Mutating a minibinder against a DUF3368 domain-containing protein

Target, the DUF3368 domain-containing protein from Candidatus Lokiarchaeota archaeon: MKIVISDASMLILVSKLDILDTMLVTFGSIIIPEGVRVEVVDRGKEGKKMDALLVEKRINDGKILVKRFSKDDEKNKLMNDFNIHSGEAEAILLYLEEKADLLGTDDYQTLKTCKILNIHYFTTPLFLLQGHINQNIEKAFALRKLERLSKLGWYKDEIIGYFTNAIKNVKW

Starting minibinder: MEELKKRYEEVFLELVNVLAREKSFLQIVGSVAEGEPPPPSIVDKLSPKARKLYDELEEVAEKIKEAEQ

Computed backbone of the complex, before any changes:
């Protein structure tokens, strides 16, 4: 069983794309730090975001596991050293503490931090490509979600294009 | 410029095909697509075939970067 951590960026993005449940089926469960829950659920509910209610329901269902985090000094140091937000720093520290297998993120600065710290990460486009190759995600479904992702503007069109072409043409 | 970008896309797809056939995790593909160096531990674990394609992809990426300057 893989130990998969998600930061706030990935949790928000997969909820916007309506693939949170797809990801939970793929991994069985994911783990988030308490600060990510506060950011996505509590603050999302204050903003009346439907994504917050879905995430809360999946926490209550036991599909999203919340881990408390109390190393504020280490968190603040990561935030300052790597110019990342609180939820991303907590996710990195939780990955290290839990000796996790994967960290899910769609935040550019967090990706750079993972590369420096030799953390095994994945992004939403990579999740869709890997899921298709593993026969967990249909080609048409993955392509529709990449099209929607392109319109959100989180990724350059060239990046979306590479993953789109790969999903269309991969042979194994 | 267009030829270089087309070559990049072609090599990218070939790398994906090799990694899929080897049943390897595709993290390096994500790093390369995003224009960021992949973690050294991932590069070190590549098969010889995958490593050759990764090296070519980096060469093409460098030529694209130089042409944009």

All structures and outcomes here came from computational prediction, and none was measured in an experiment.

The first mutant was Glu34Phe, in the binder's second helix, where the glutamate only grazed target Leu111, Lys115, Tyr121, Thr123, Tyr155 and Ile159. The short version: likely worse binding than the starting design, which remained the current lead. The new ring settled against target Leu111, Thr123, Tyr155, Ile159 and Phe163, a mostly hydrophobic pocket. However, binder Val16 lost target Val170, and binder Arg21 lost Lys171 and Trp172. Filling the pocket may have cost the binder its hold on the target's C-terminal end.

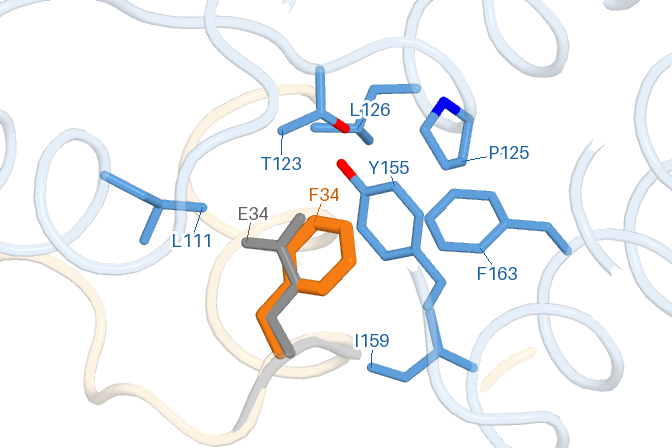
Glu34Phe among target Leu111, Thr123, Tyr155, Ile159 and Phe163, with the old side chain gray, the new one orange and target residues blue. Each close-up shows one of several predicted models, with close polar atoms joined by dashes; the description keeps to bonds found in a majority of the models.

Next came Phe12Gln/Asn17Arg, both in the first helix. Binder Phe12 had rested on target Tyr162 and Ala166, while Asn17 touched Val170 and hydrogen-bonded to the Lys171 backbone. This form of the binder was predicted to grip the target far less tightly than the current lead. It could not be placed reliably on the target. Losing an aromatic anchor or putting a positive charge near Lys171 could each have been responsible.

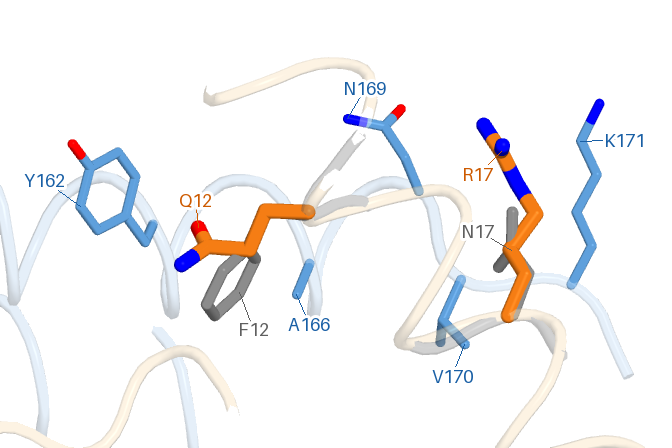
Phe12Gln/Asn17Arg laid onto the earlier pose, with target Tyr162, Ala166, Asn169, Val170 and Lys171.

Leu26Asn changed a second-helix residue that lay against target Leu129, Gln130 and Ile133 and made a backbone hydrogen bond to Gln130. Leu26Asn versus the current lead in predicted binding: advantage to the mutant, which became the current lead. The asparagine hydrogen-bonded to the backbone of target Tyr121 and contacted Tyr121, Phe122 and Leu126. The pose shifted, bringing binder Val16 onto target Ile133 and forming hydrogen bonds from binder Tyr8 to Tyr162 and binder Glu9 to Asn165. A small amide able to pair with exposed backbone probably let the binder seat itself better.

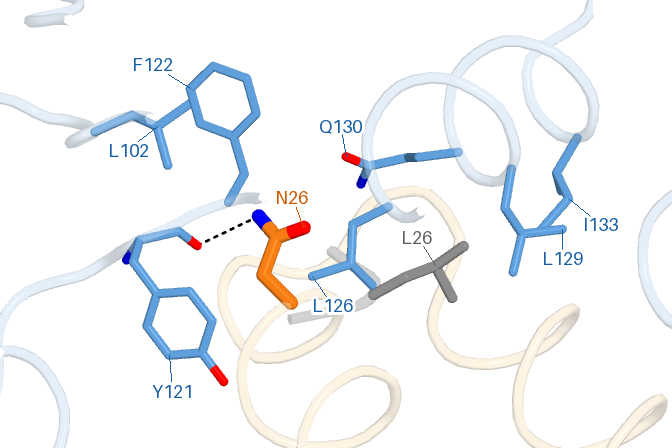
Leu26Asn with target Tyr121, Phe122, Leu126, Leu129, Gln130 and Ile133.

Glu9Lys reversed the charge of a first-helix residue that touched and hydrogen-bonded to target Asn165. With this mutation logged, predicted affinity worsened sharply, and the current lead stayed. No dependable bound arrangement emerged, so there were no new contacts to read. A positive charge may be poorly tolerated against this target helix.

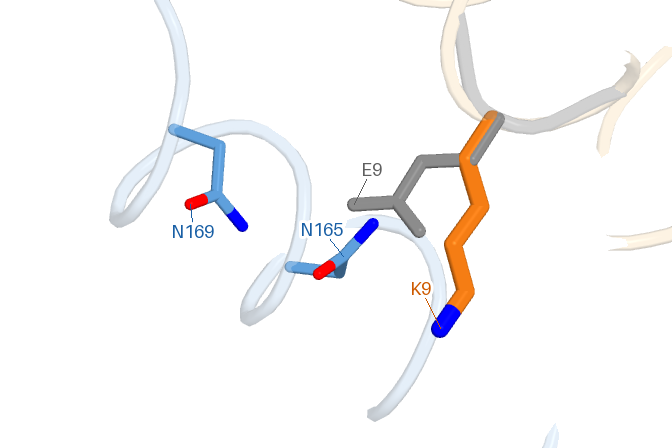
Glu9Lys laid onto the earlier pose, with target Asn165 and Asn169.

Glu34Phe was then made on the Leu26Asn background, where the glutamate just brushed target Ile159. Given this mutation, the binder was expected to fall far short of the current lead in binding. The ring again filled the pocket of target Leu111, Thr123, Tyr155, Ile159 and Phe163, but hydrogen bonds from binder Tyr8, Glu9 and Ala20 to target Tyr162, Asn165 and Asn134 disappeared. In this background, making room for the ring seemed to disturb the first helix.

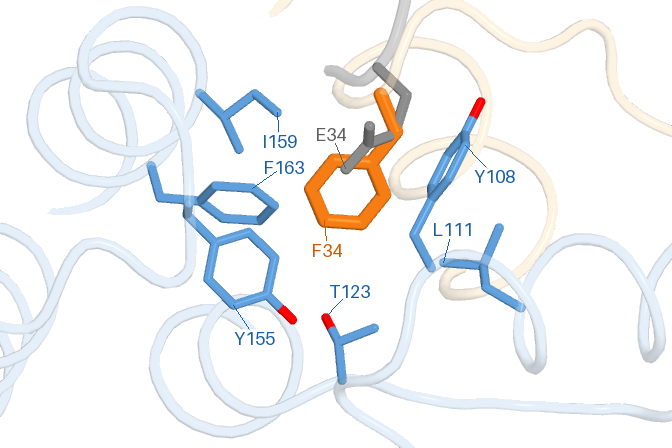
Glu34Phe with target Tyr108, Leu111, Thr123, Tyr155, Ile159 and Phe163.

Ser41His altered the binder's third helix, where the serine made only glancing contact with target Asn118. Per the model, binding moved steeply downward from the current lead. The histidine lay against Asn118, while the distant hydrogen bonds of binder Tyr8 and Glu9 were lost. The local contacts did not explain so large a drop.

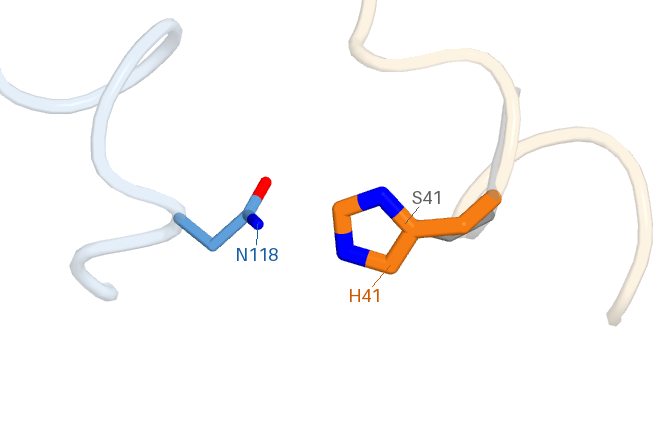
Ser41His beside target Asn118.

Ala20Ser added a hydroxyl at the end of the first helix. The alanine had sat against target Ile133, with backbone hydrogen bonds to Gln130 and Asn134. In short, binding was likely much worse than for the current lead. The serine kept Ile133 but neither hydrogen bond, and binder Glu9 lost its bond to target Asn165. A polar group probably fitted badly in this close approach to a hydrophobic side chain.

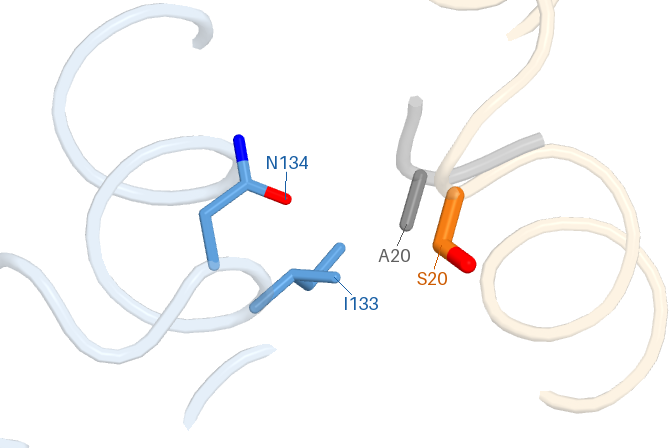
Ala20Ser with target Ile133 and Asn134.

Glu22Arg/Ser41Lys introduced positive charges in the loop after the first helix and in the third helix. Binder Glu22 had only skimmed target Gln130, as Ser41 had Asn118. This form was predicted to hold the target far less tightly than the current lead. Neither new side chain found a lasting partner, binder Val16 left target Ile133, and the Tyr8 and Glu9 hydrogen bonds were lost. The added charge may have been unfavorable, though neither mutation could be singled out.

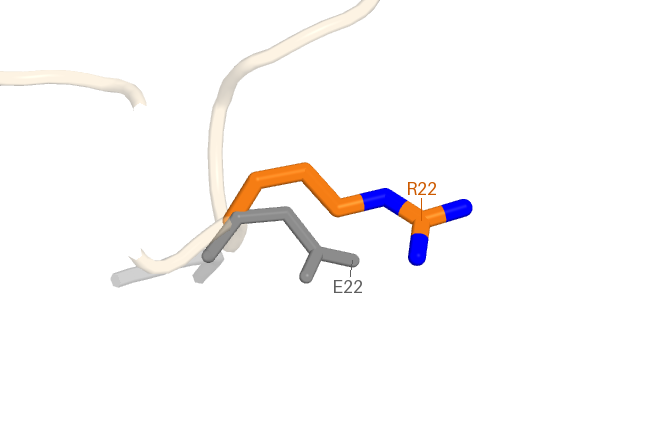
Glu22Arg, with no target residue near enough to be drawn.

Ala20Leu/Glu34Pro replaced the binder alanine that met target Gln130, Ile133 and Asn134, and the glutamate at the edge of target Ile159. Against the current lead in modelled binding, the advantage went to the lead by a wide margin. Leu20 reached target Ile133 and Trp172 but lacked the alanine's backbone hydrogen bonds, and Pro34 touched Ile159 and Tyr162. The pose shifted, and a new salt bridge from binder Lys5 to target Glu158 accompanied the loss of the Tyr8 and Glu9 hydrogen bonds. Crowding at position 20 and a helix-distorting proline were both plausible causes.

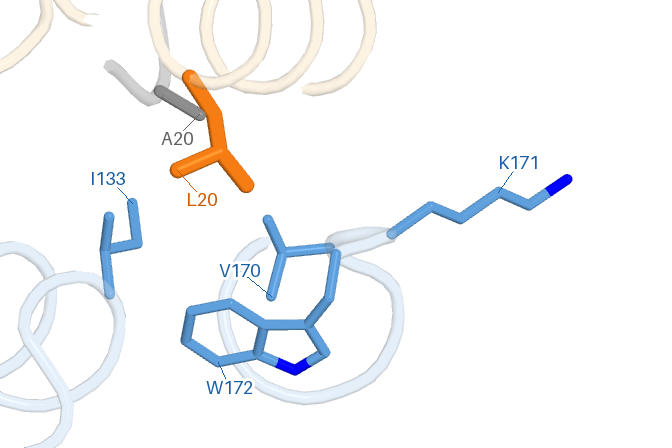
Ala20Leu with target Ile133, Val170, Lys171 and Trp172, the old binder laid onto the new pose.

In Tyr8His/Glu34Phe, the first-helix tyrosine being replaced had leaned on and hydrogen-bonded to target Tyr162, while Glu34 scarcely reached Ile159. Once this pair was logged, predicted affinity improved, and the mutant became the current lead. His8 stayed against Tyr162, and Phe34 contacted target Leu111, Thr123, Leu126, Tyr155, Ile159 and Phe163. Glu34Phe alone had been strongly unfavorable on the same background, so His8 changed the result. Its smaller ring may have let the first helix adjust to the filled pocket. Tyr8His was not tried alone, leaving the phenylalanine's share of the gain unknown.

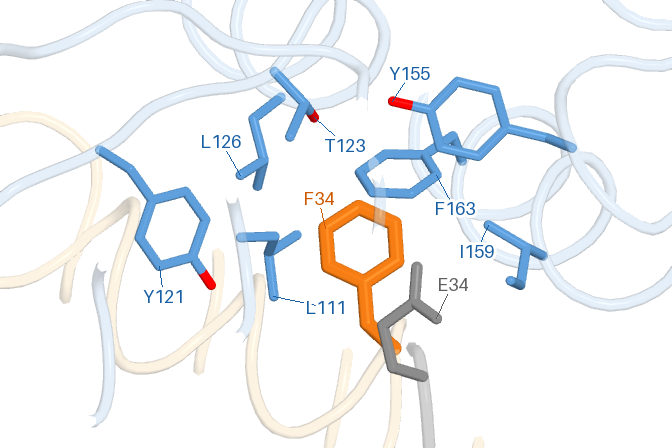
Glu34Phe in the double mutant, with target Leu111, Thr123, Leu126, Tyr155, Ile159 and Phe163.

Pro37Ala changed the loop after the second helix, where the proline lightly touched target Lys115. Given this mutation, the binder was expected to fall short of the current lead in binding. The alanine made no stable target contact, and neighboring binder Glu36 no longer lay against target Tyr108. The proline's value probably came from stiffening the loop.

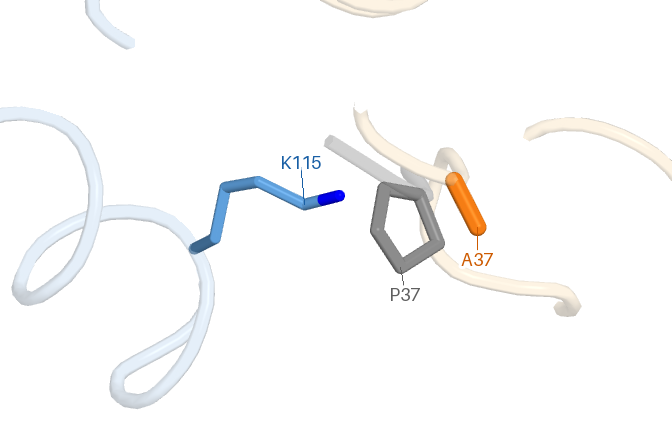
Pro37Ala near target Lys115.

Glu9Met returned to the first helix, where the glutamate by now only grazed target Asn165. Per the model, binding moved upward, and this mutant became the current lead. The methionine spread across target Tyr162, Asn165 and Ala166. Binder His8 gained a hydrogen bond to Tyr162, Phe12 reached Leu129, and Leu13 reached Val170. A flexible, uncharged side chain apparently covered this partly hydrophobic surface better than a charged one, consistent with the earlier lysine result.

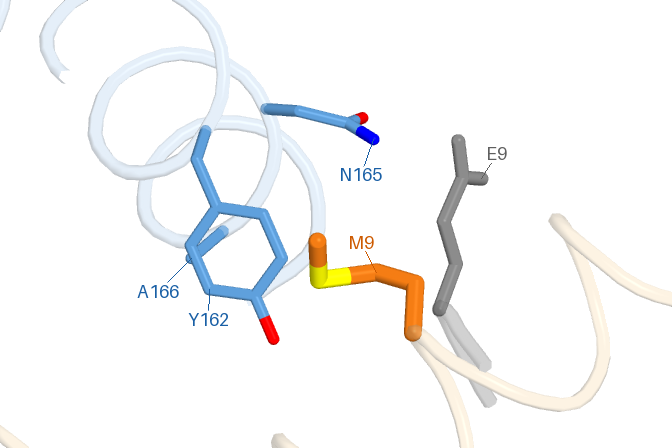
Glu9Met with target Tyr162, Asn165 and Ala166.

Glu36Asp/Ser41Glu followed. Binder Glu36, in the loop, had hydrogen-bonded to target Tyr108 and formed a salt bridge with Lys115, while Ser41 had no regular partner. The short version: likely no change in binding, so the current lead stayed. Asp36 kept the salt bridge and lay against Lys115 but lost the Tyr108 bond, and Glu41 hydrogen-bonded to target Asn118. Either both changes were neutral or they offset each other.

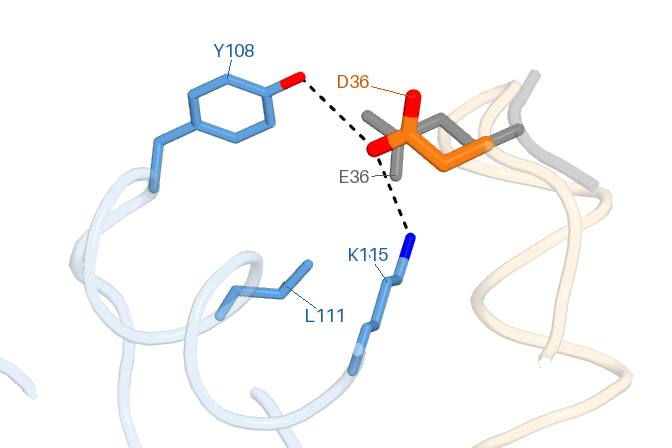
Glu36Asp in the double mutant, with target Tyr108, Leu111 and Lys115.

Glu36Asp alone shortened the binder side chain that linked target Tyr108 and Lys115. This form was predicted to grip the target about as tightly as the current lead, and was not carried forward. The aspartate again paired with Lys115 and gave up the Tyr108 bond. That bond seemed dispensable while the charge pairing remained.

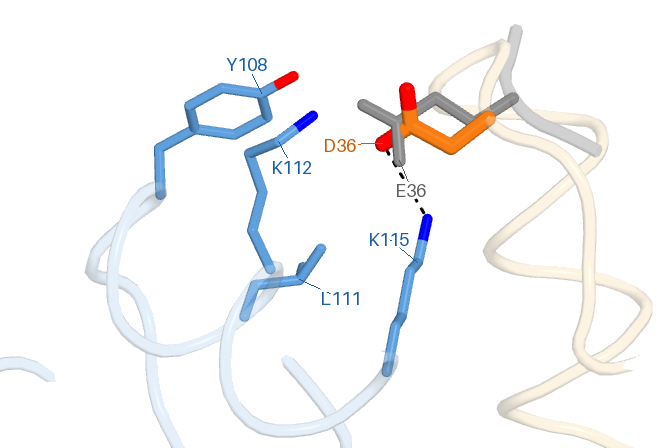
Glu36Asp with target Tyr108, Leu111, Lys112 and Lys115.

Ser41Glu alone replaced the third-helix serine, which had no persistent target contact. Ser41Glu versus the current lead in predicted binding: roughly a tie, and the lead was kept. The glutamate hydrogen-bonded to target Asn118. An exposed bond at the rim probably gained little over the bonds to water it replaced.

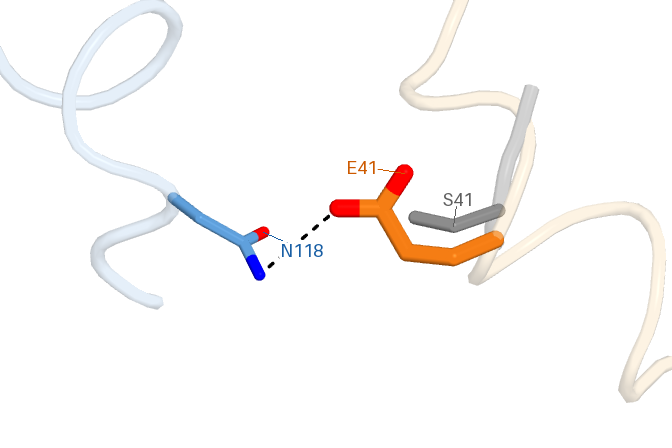
Ser41Glu beside target Asn118.

Arg21His changed the loop residue just after the first helix, which had been in faint contact with target Asn134. Predicted affinity, when logged, had worsened greatly from the current lead. The histidine touched and hydrogen-bonded to Asn134, but binder Val16 lost target Leu129 and Ala20 lost Ile133. The new polar contact may have pulled the helix end off its hydrophobic seat.

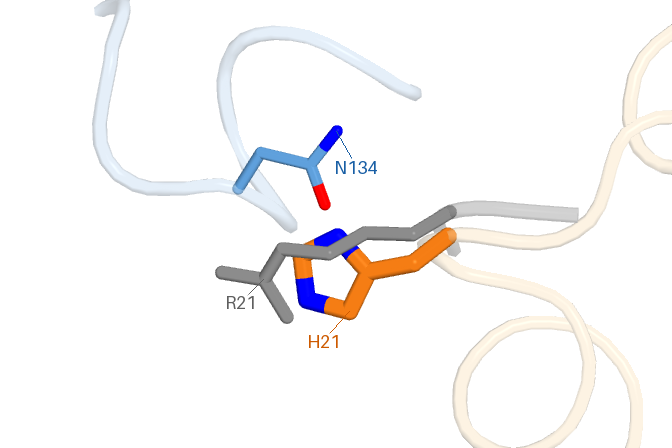
Arg21His beside target Asn134.

Ser31Ala/Glu36Asp combined a change at a second-helix serine, which skirted target Lys115 and Tyr121, with shortening of the glutamate bound to Tyr108 and Lys115. Given these mutations, the binder was expected to roughly equal the current lead in binding, and the lead stayed. Ala31 still brushed Tyr121, and Asp36 kept the salt bridge. Since Glu36Asp was neutral alone, the serine hydroxyl appeared to contribute little.

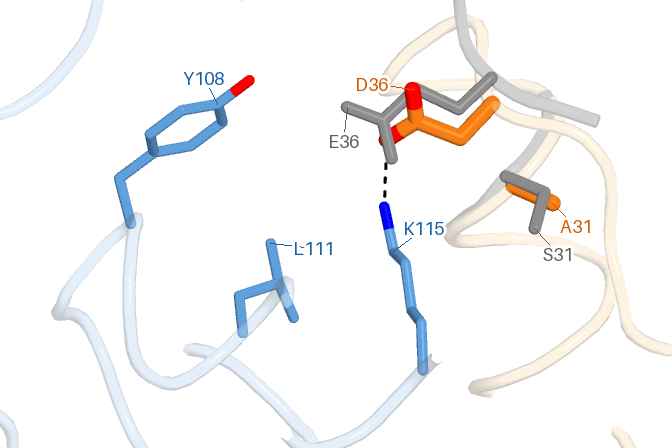
Ser31Ala/Glu36Asp with target Tyr108, Leu111 and Lys115.

Ala20Thr put a branched, polar side chain in place of the binder alanine that touched target Ile133 and bonded through its backbone to Gln130 and Asn134. Per the model, binding moved far downward from the current lead. The threonine kept Ile133 and the Gln130 bond, and also hydrogen-bonded to Asn134. Yet binder Val16 and Phe25 both lost target Leu129, and Gln27 lost His120. Together with the serine and leucine mutants, this suggested that the site had little room for anything beyond a methyl group.

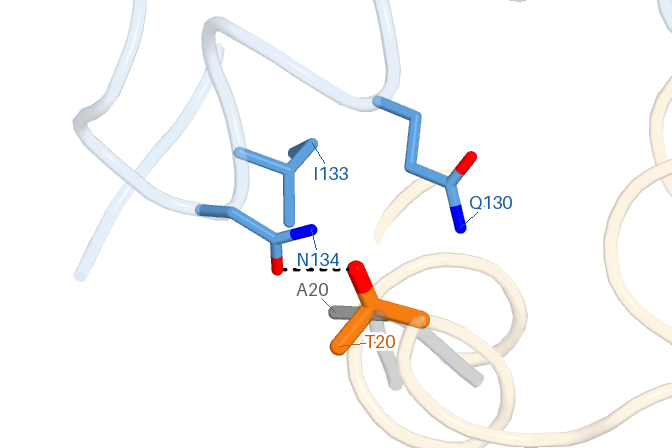
Ala20Thr with target Gln130, Ile133 and Asn134.

The best design overall was Tyr8His/Glu9Met/Leu26Asn/Glu34Phe, predicted to bind far better than the starting design and with a confidently modelled interface.

Its sequence: MEELKKRHMEVFLELVNVLAREKSFNQIVGSVAFGEPPPPSIVDKLSPKARKLYDELEEVAEKIKEAEQ

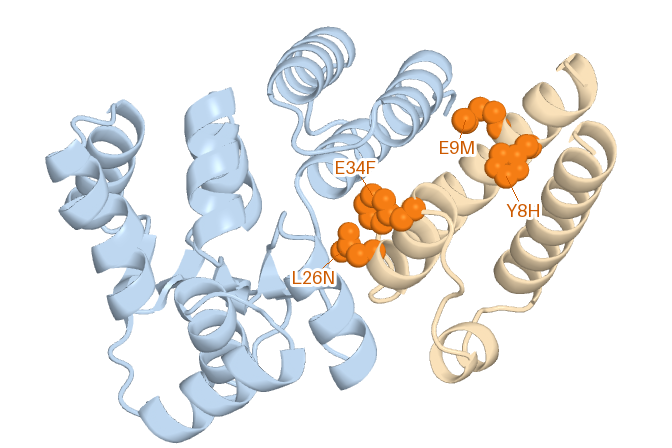
The whole final complex, with the target pale blue, the binder pale orange and the side chains that differ from the start as orange spheres.

For this target, the predictions favored a first binder helix with a largely nonpolar face. Met9, Phe12, Leu13 and Val16 together covered target Leu129, Ile133, Tyr162, Ala166 and Val170. Binder His8 hydrogen-bonded to target Tyr162, Asn17 bonded to the Lys171 backbone, and a small Ala20 let the helix end approach Gln130, Ile133 and Asn134.

On the second helix, they favored a small amide at position 26 against target Tyr121, Phe122 and Leu126, flanked by Phe25 on Leu129 and Gln27 on His120 and Tyr121. Phe34 in the pocket of target Thr123, Tyr155, Ile159 and Phe163 was favored only together with His8. In the following loop, either acidic residue at position 36 served to pair with target Lys115, and proline was preferred to alanine at 37. Binder positions 31 and 41 tolerated alanine and glutamate, respectively, without gain.

The predictions argued against larger or polar residues at binder position 20, lysine at 9, histidine at 21 or 41, and the pairs Phe12Gln/Asn17Arg and Glu22Arg/Ser41Lys. A new local contact was often a poor trade when the first helix lost contacts elsewhere.